Scientist: The target is a sulfurtransferase from Thermodesulfobacteriota, possibly just one domain of it: MISHYLELNGKRYLLSDNYQLLDLTSWDFQIRDYIARQLNLKLSDDHVKVIELIRRSYEQREKHPFVRVVTADMAREMGPEKGTMRYFYGLFPKGIHQAFQLAGLPMQGFCF

The starting nanobody is: EVQLVESGGGLVQAGGSLRLSCVASGINLEFAGMAWYRQPPGNERDWVATIFLSEIKYADSVKGRFTVSRDNAKNTLYLQMNSLEPEDTATYYCWDKDSDIWGQGTLVTVSS

A model of the two together, with the target as the first chain:
Amino acid sequence: MISHYLELNGKRYLLSDNYQLLDLTSWDFQIRDYIARQLNLKLSDDHVKVIELIRRSYEQREKHPFVRVVTADMAREMGPEKGTMRYFYGLFPKGIHQAFQLAGLPMQGFCF
Amino acid sequence: EVQLVESGGGLVQAGGSLRLSCVASGINLEFAGMAWYRQPPGNERDWVATIFLSEIKYADSVKGRFTVSRDNAKNTLYLQMNSLEPEDTATYYCWDKDSDIWGQGTLVTVSS
């Protein structure tokens, strides 16, 4: 894995060449927004809410949440109309792994 | 709405070939963790193969005979089955690990 440092407003971030954050404790809104720009994804308020839900879920369980866990959290915190797979994939067209990258979660291993 | 639809099953003589398709809607297969499973008559579902990004794994029973591929432009997953044996008779399912959505399946019958 090729990695490099990025500096934003005096803070350094360790990134892979595909914009995966490698030091998860450094995550903040600055690196979140930088990664979103590299992915050509405009973050709405709802994107930010879902990213925060994913980060909380990971912090509580120390594992990547399944889509159904995320949509259940979305239903509870954003309302049932937004707590659907359709709405989730509307926000993150490339799927939950894109959302994990924006949330600064560690890369998932290949496991079925 | 997230949907997976398998097709391409049928009756084939032992030693023959078939190609199964799994067309997805509501998810982007390029970034999904996908799998093929099969359920022989009267038995449990058995894992056949998994694909995630560039990584593909096969069950020992099909290795060398079956090939998984993906056409991102058509959002379609394929299973090329060669050198078919009567033991390959089963309903074949595609599965999206991230959303836990299954297709309805396509029946493959291999006659001796």

How does it sit, numbering sequentially along each chain?

Colleague: The structures and binding effects are all predictions, and may be mistaken. In CDR3, the binder's Asp98 lies against target Ile96 and His97, hydrogen-bonding to His97 and, backbone to backbone, to Val67. Binder Lys97 meets target Cys111 and Phe112, and Asp100 forms a salt bridge with target Arg68. CDR2 gathers around target Phe110. Binder Val2, Ile27 and Ser99 cover the target's helical Met85 and Tyr89, while binder Phe31 rests on target Lys94.

Scientist: The first round puts valine in place of Ala35 in CDR1, with tyrosine in place of Lys97 and threonine in place of Ser99 in CDR3. What happens?

Colleague: Predicted binding is improved, and this becomes the template. Val35 reaches target Phe112, which alanine did not, as do binder Tyr37 and Trp95. Tyr97 packs among target Phe66, Phe110 and Phe112, and Thr99 adds target Val67 and Tyr89 to serine's Met85 contact. Binder Glu55 leaves Phe110. Fuller hydrophobic packing probably helps, though no single edit can take the credit.

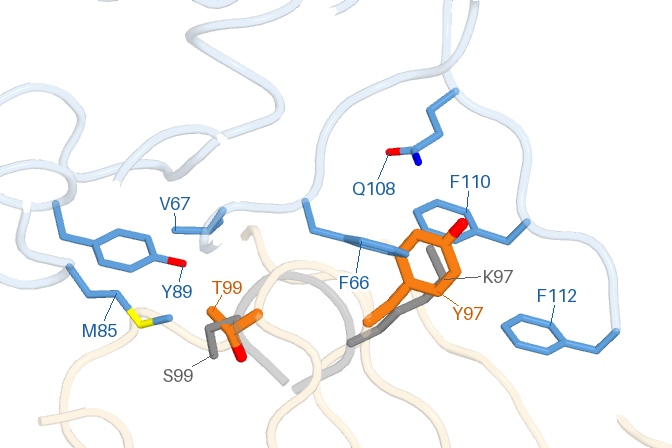
Tyrosine in place of Lys97 and threonine in place of Ser99 near target Phe66, Met85, Tyr89, Phe110 and Phe112, with old side chains gray, new ones orange and target residues blue. Throughout, dashed lines are the polar contacts of just the one model drawn; the text counts only contacts that most of the models share.

Scientist: What about glutamate in place of Asp96, in CDR3?

Colleague: It ranks far worse. Aspartate only grazes target Tyr89, glutamate makes no lasting contact, and binder Tyr37 loses target Phe112. The charge is the same, so perhaps the shorter side chain supports the loop's shape.

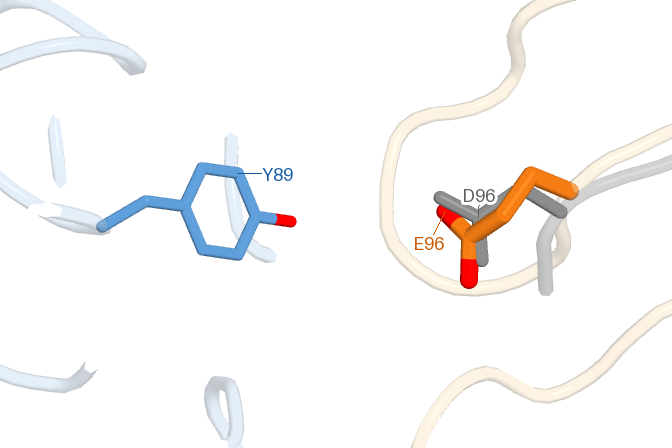
Glutamate in place of Asp96, with target Tyr89.

Scientist: And leucine in place of Phe31, in CDR1?

Colleague: That is much less likely to bind, by the model. Phenylalanine lies against target Lys94, whereas the leucine variant has no reliable placement. A flat ring may cover lysine's hydrocarbon stem better than a branched chain does.

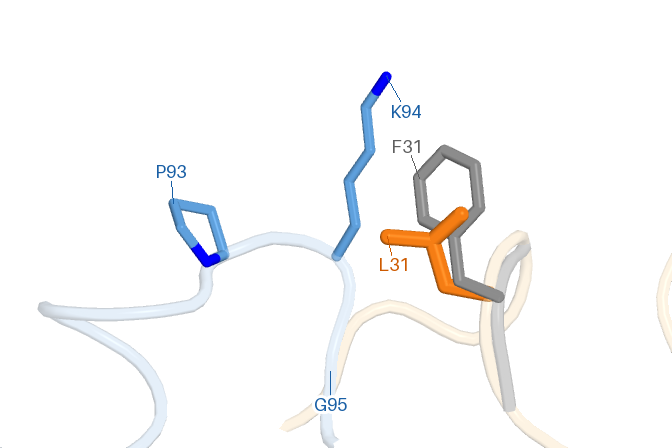
Leucine in place of Phe31, laid onto the earlier pose beside target Pro93, Lys94 and Gly95.

Scientist: Suppose we put asparagine in place of both Phe31 and Val35, and histidine in place of Phe52 in CDR2?

Colleague: Predicted binding is sharply reduced, with no dependable pose. The original residues pack against target Lys94, Phe112, and His97 with Phe110, respectively. Making them all more polar plausibly weakens that packing, but their effects can't be separated.

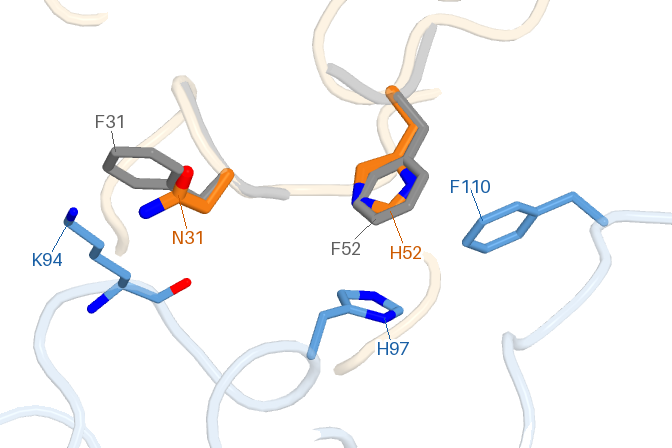
Histidine in place of Phe52 and asparagine in place of Phe31, laid onto the earlier pose near target Lys94, His97 and Phe110.

Scientist: How does leucine in place of Lys57, in CDR2, fare?

Colleague: It is far inferior by the score, and the model cannot place it with confidence. The template's lysine only brushes target Phe110, so the contacts don't explain a loss this large.

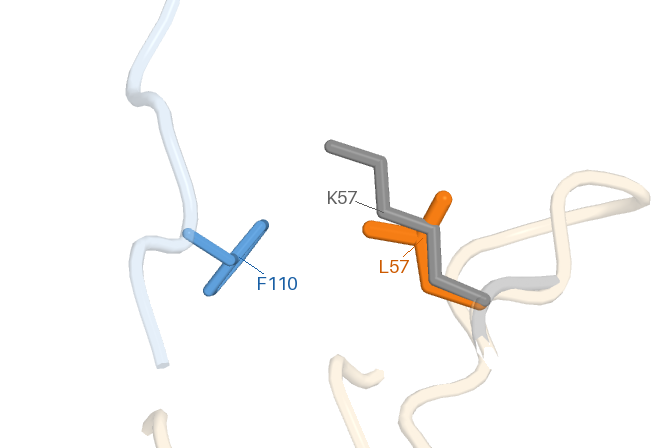
Leucine in place of Lys57, laid onto the earlier pose beside target Phe110.

Scientist: Also in CDR2, aspartate in place of Thr50?

Colleague: It ranks worse. Both side chains touch target Phe112, and binder Lys57 gains a hydrogen bond to the backbone of target Phe110. However, binder Tyr37 and Trp47 come away from Phe112. A negative charge is probably costly beside that nonpolar ring.

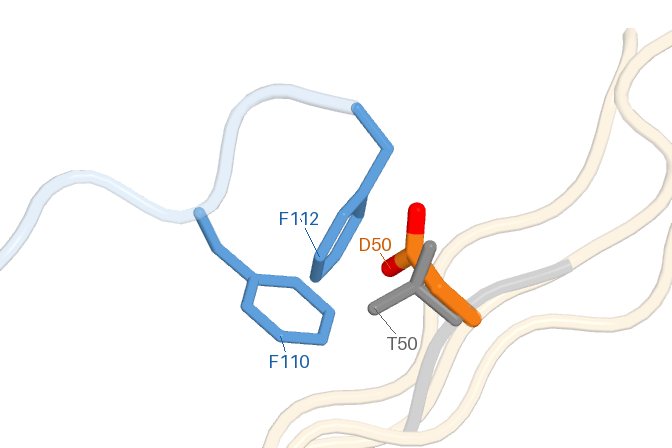
Aspartate in place of Thr50, near target Phe110 and Phe112.

Scientist: Now take arginine in place of Ile27 and isoleucine in place of Val35 in CDR1, plus leucine in place of Trp95 in CDR3.

Colleague: The model finds that much less likely to bind, and settles on no trustworthy pose. In the template, Ile27 packs against target Tyr89, and Val35 and Trp95 against target Phe112. The new charge or the reshaped pocket could be responsible.

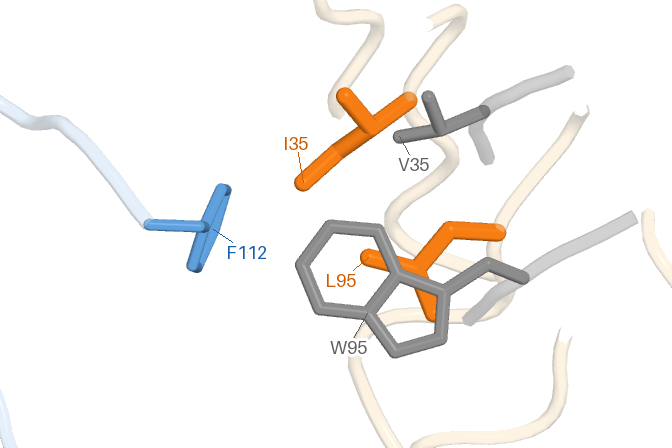
Isoleucine in place of Val35 and leucine in place of Trp95, with target Phe112.

Scientist: What does tryptophan in place of Thr99 do?

Colleague: Predicted binding is greatly reduced. Tryptophan keeps threonine's contacts with target Val67, Met85 and Tyr89, and adds hydrogen bonds to Tyr89 and, through the backbone, Arg68. Binder Tyr97 and Asp100 gain contacts too, while Tyr37 loses target Phe112. The bulky ring may strain the fit, though the contacts alone would not suggest this result.

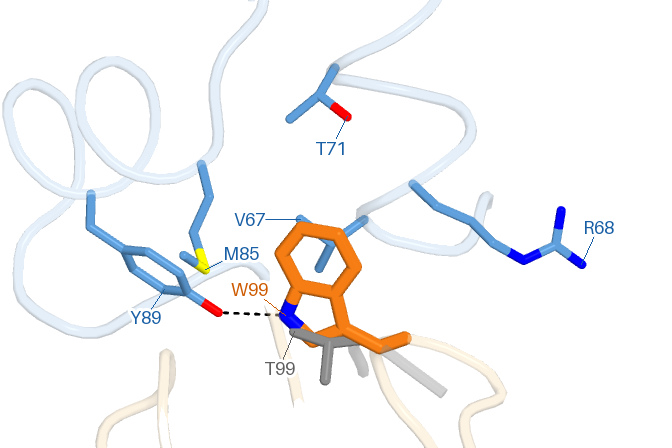
Tryptophan in place of Thr99, among target Val67, Arg68, Met85 and Tyr89.

Scientist: Next door, tyrosine in place of Asp100?

Colleague: That ranks far worse and has no convincing pose. The template's aspartate is only just in contact with target Arg68. Its charge or small size may matter, but so light a contact leaves the cause unclear.

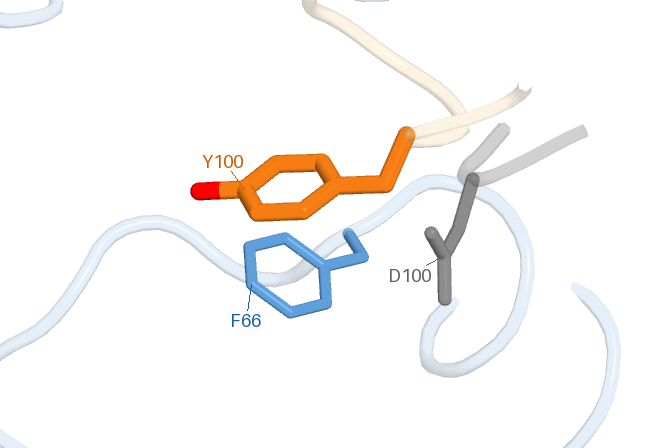
Tyrosine in place of Asp100, with target Phe66.

Scientist: Back in CDR2, what about asparagine in place of Thr50?

Colleague: Predicted binding is essentially unchanged, so the template keeps threonine. Asparagine still packs against target Phe112. Binder Tyr37 loses that ring, as it does with aspartate, so aspartate's penalty more likely comes from its charge.

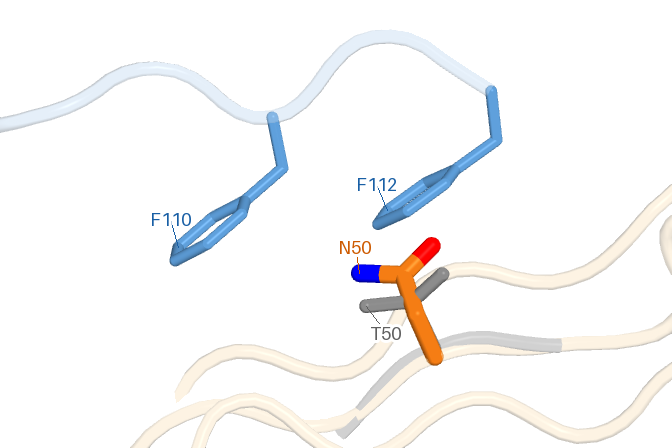
Asparagine in place of Thr50, near target Phe110 and Phe112.

Scientist: And glutamine in place of Ala32, in CDR1?

Colleague: It is far superior by the score and becomes the template. Alanine has no consistent contact, while glutamine both packs against target Tyr89 and hydrogen-bonds to it. Its length and amide tip seem well matched to tyrosine's ring and hydroxyl.

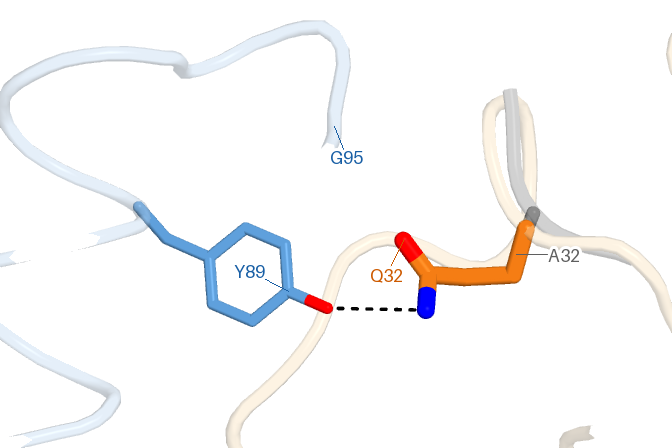
Glutamine in place of Ala32, near target Tyr89 and Gly95.

Scientist: In CDR3, what comes of glutamate in place of Tyr97?

Colleague: It is less likely to bind, by the model. Tyrosine packs with target Phe66, Phe110 and Phe112, but glutamate merely skims the first two. Binder Val35, Thr50 and Trp95 also lose Phe112, suggesting that a carboxylate unsettles this aromatic cluster.

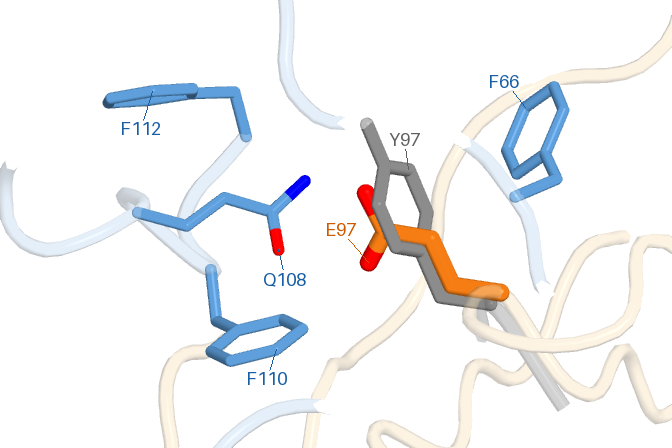
Glutamate in place of Tyr97, near target Phe66, Phe110 and Phe112.

Scientist: What about the opposite charge, lysine in place of Tyr97?

Colleague: Restoring the starting residue ranks worse. Lysine retains only target Phe112. Binder Glu55 and Lys57 pick up target Phe110, and Asp100 picks up Phe66, apparently without replacing the ring. This supports a role for tyrosine in the first round's gain.

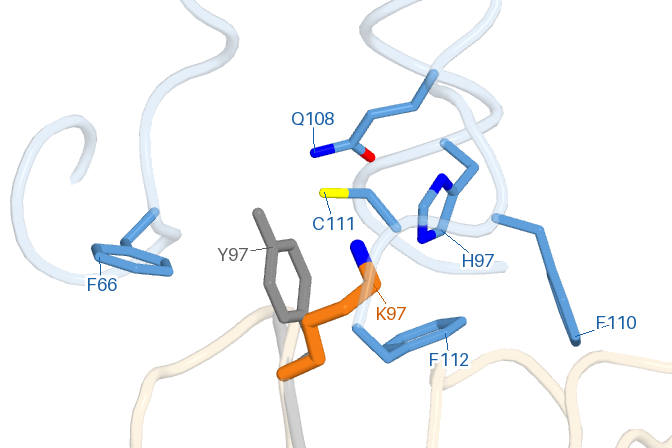
Lysine in place of Tyr97, near target Phe66, Phe110, Cys111 and Phe112.

Scientist: And the uncharged threonine in place of Tyr97?

Colleague: Predicted binding is reduced here too. Threonine touches only target Phe112, although binder Asp100 again meets target Phe66. Charge alone therefore can't explain these losses, and the common factor seems to be a missing ring spanning the phenylalanines.

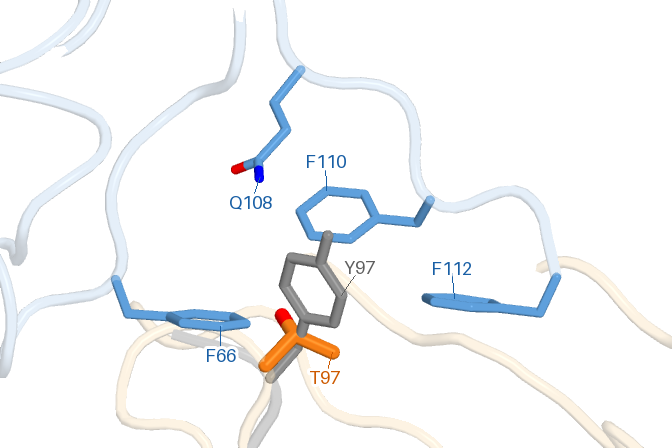
Threonine in place of Tyr97, near target Phe66, Phe110 and Phe112.

Scientist: How about leucine in place of Thr50?

Colleague: It ranks about level, and threonine stays. Either residue packs against target Phe110 and Phe112 in this template. Binder Thr99 and Asp100 gain backbone hydrogen bonds to target Arg68, and Ile101 meets target Met85, with no evident benefit. Position 50 seems to accept varied neutral side chains.

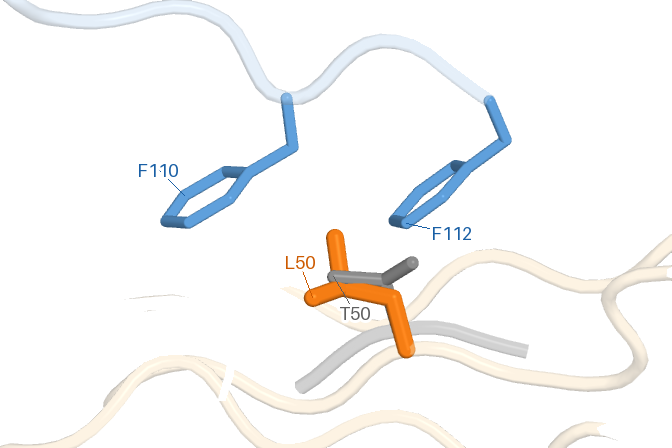
Leucine in place of Thr50, near target Phe110 and Phe112.

Scientist: What happens with proline in place of Gly33, in CDR1?

Colleague: The model rates it more likely to bind, and it becomes the template. Glycine hardly reaches target His97 and Phe110, whereas proline packs against both, although binder Thr50 gives up Phe110. Proline's ring probably fills the gap and may also stiffen the loop.

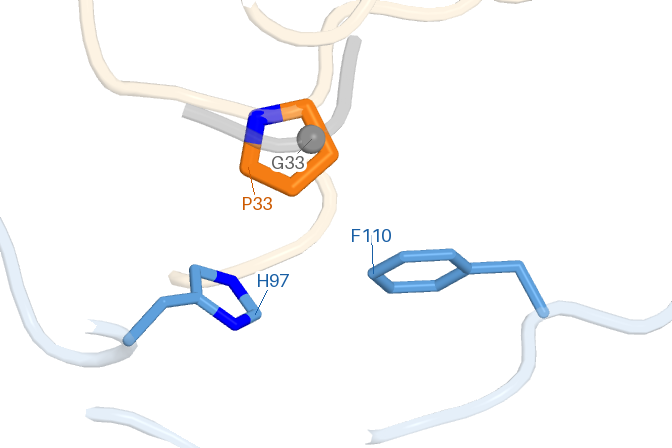
Proline in place of Gly33, beside target His97 and Phe110.

Scientist: Then consider tyrosine in place of Pro33, lysine in place of Tyr97 and serine in place of Thr99.

Colleague: Together they are far inferior by the score. Tyr33 keeps target Phe110 and hydrogen-bonds to the Cys111 backbone, but loses His97. Binder Lys97 only grazes target Phe66 and Cys111, and Ser99 keeps Met85 but drops Tyr89. Binder Val35 and Trp95 leave target Phe112, and gains at Val2, Thr50 and Glu55 don't appear to compensate. Lysine is unfavorable alone, but each edit's share here is unknown.

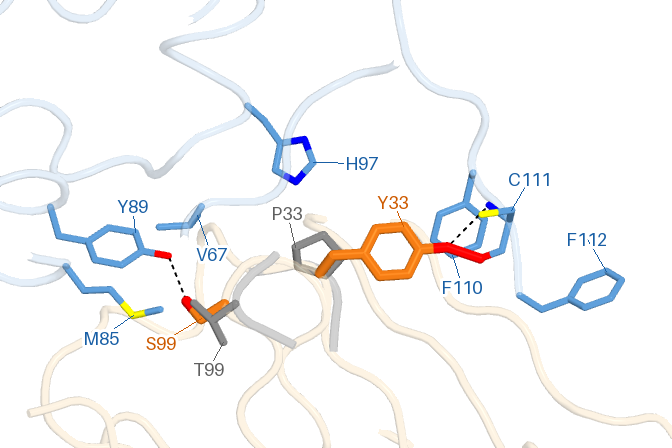
Tyrosine in place of Pro33 and serine in place of Thr99, near target Met85, Tyr89, His97, Phe110 and Cys111.

Scientist: Within CDR3, what about phenylalanine in place of Trp95, asparagine in place of Asp98 and tyrosine in place of Thr99?

Colleague: Predicted binding is heavily reduced, and the pose is uncertain. The edits affect Trp95's packing with target Phe112, Asp98's hydrogen bonds to target Val67 and His97, and Thr99's fit against target Met85 and Tyr89. Bulk at 99 is a suspect, given tryptophan's result there, but any of them could contribute.

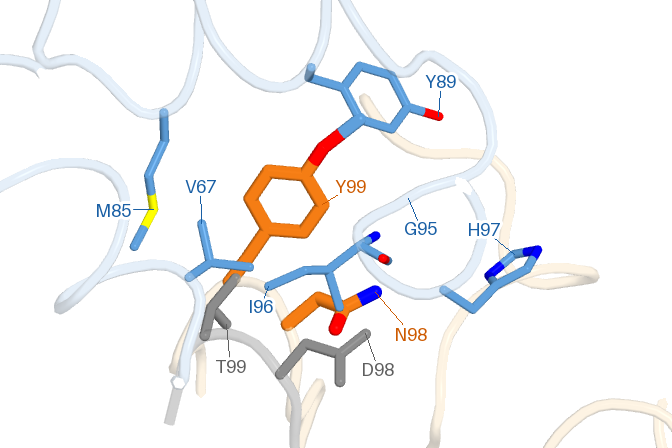
Asparagine in place of Asp98 and tyrosine in place of Thr99, near target Val67, Met85, Tyr89 and His97.

Scientist: And tryptophan in place of Tyr97?

Colleague: It ranks far worse. Tryptophan keeps target Phe110 and Phe112 but misses Phe66, and binder Trp95 loses Phe112. Being aromatic is apparently not enough, and the larger ring may crowd the site.

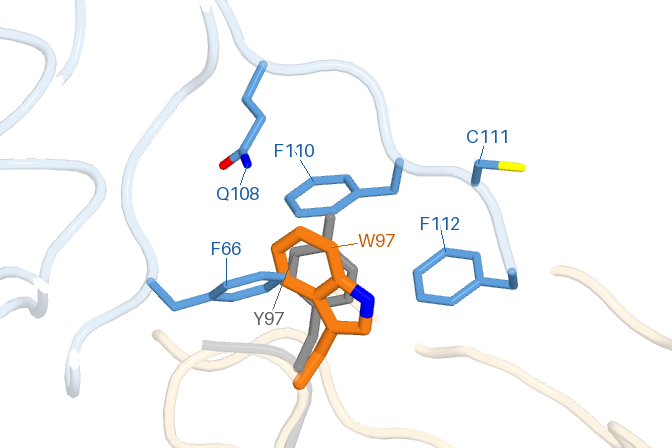
Tryptophan in place of Tyr97, near target Phe66, Phe110 and Phe112.

Scientist: Which design comes out best overall?

Colleague: The one carrying Gln32, Pro33, Val35, Tyr97 and Thr99. It ranks far better than the start, with a confidently predicted interface: EVQLVESGGGLVQAGGSLRLSCVASGINLEFQPMVWYRQPPGNERDWVATIFLSEIKYADSVKGRFTVSRDNAKNTLYLQMNSLEPEDTATYYCWDYDTDIWGQGTLVTVSS

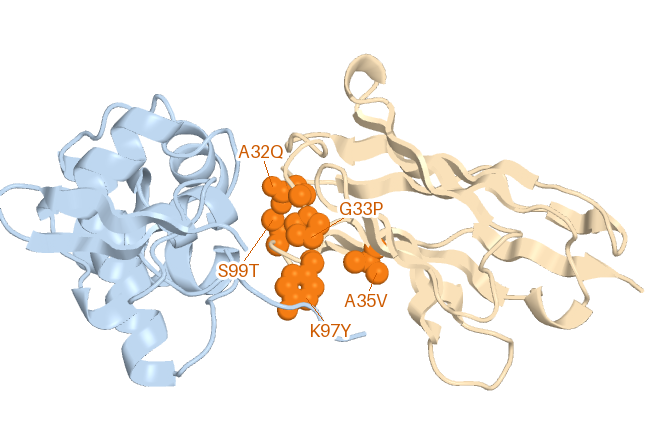
The final complex, with the target pale blue, the binder pale orange and side chains that differ from the start as orange spheres.

Scientist: So what does this target want from a binder?

Colleague: The predictions favor close packing around its aromatic residues. Tyrosine at binder position 97 spans target Phe66, Phe110 and Phe112, with binder Val35, Trp47, Trp95 and a neutral residue at 50 surrounding Phe112. Binder Pro33 and Phe52 cover target His97 and Phe110. Target Tyr89 suits a hydrogen-bonding glutamine at binder position 32, alongside Ile27 and a compact Thr99. Binder Phe31 supplies a ring for target Lys94, and Asp98 holds its hydrogen bonds throughout the improvements, though it is never changed alone.

The predictions disfavor aspartate at binder position 50, charged, small or oversized residues at 97, and bulk at 99. They also favor keeping binder Lys57, Asp96 and Asp100, since the replacements tried fare poorly even though these residues make little contact.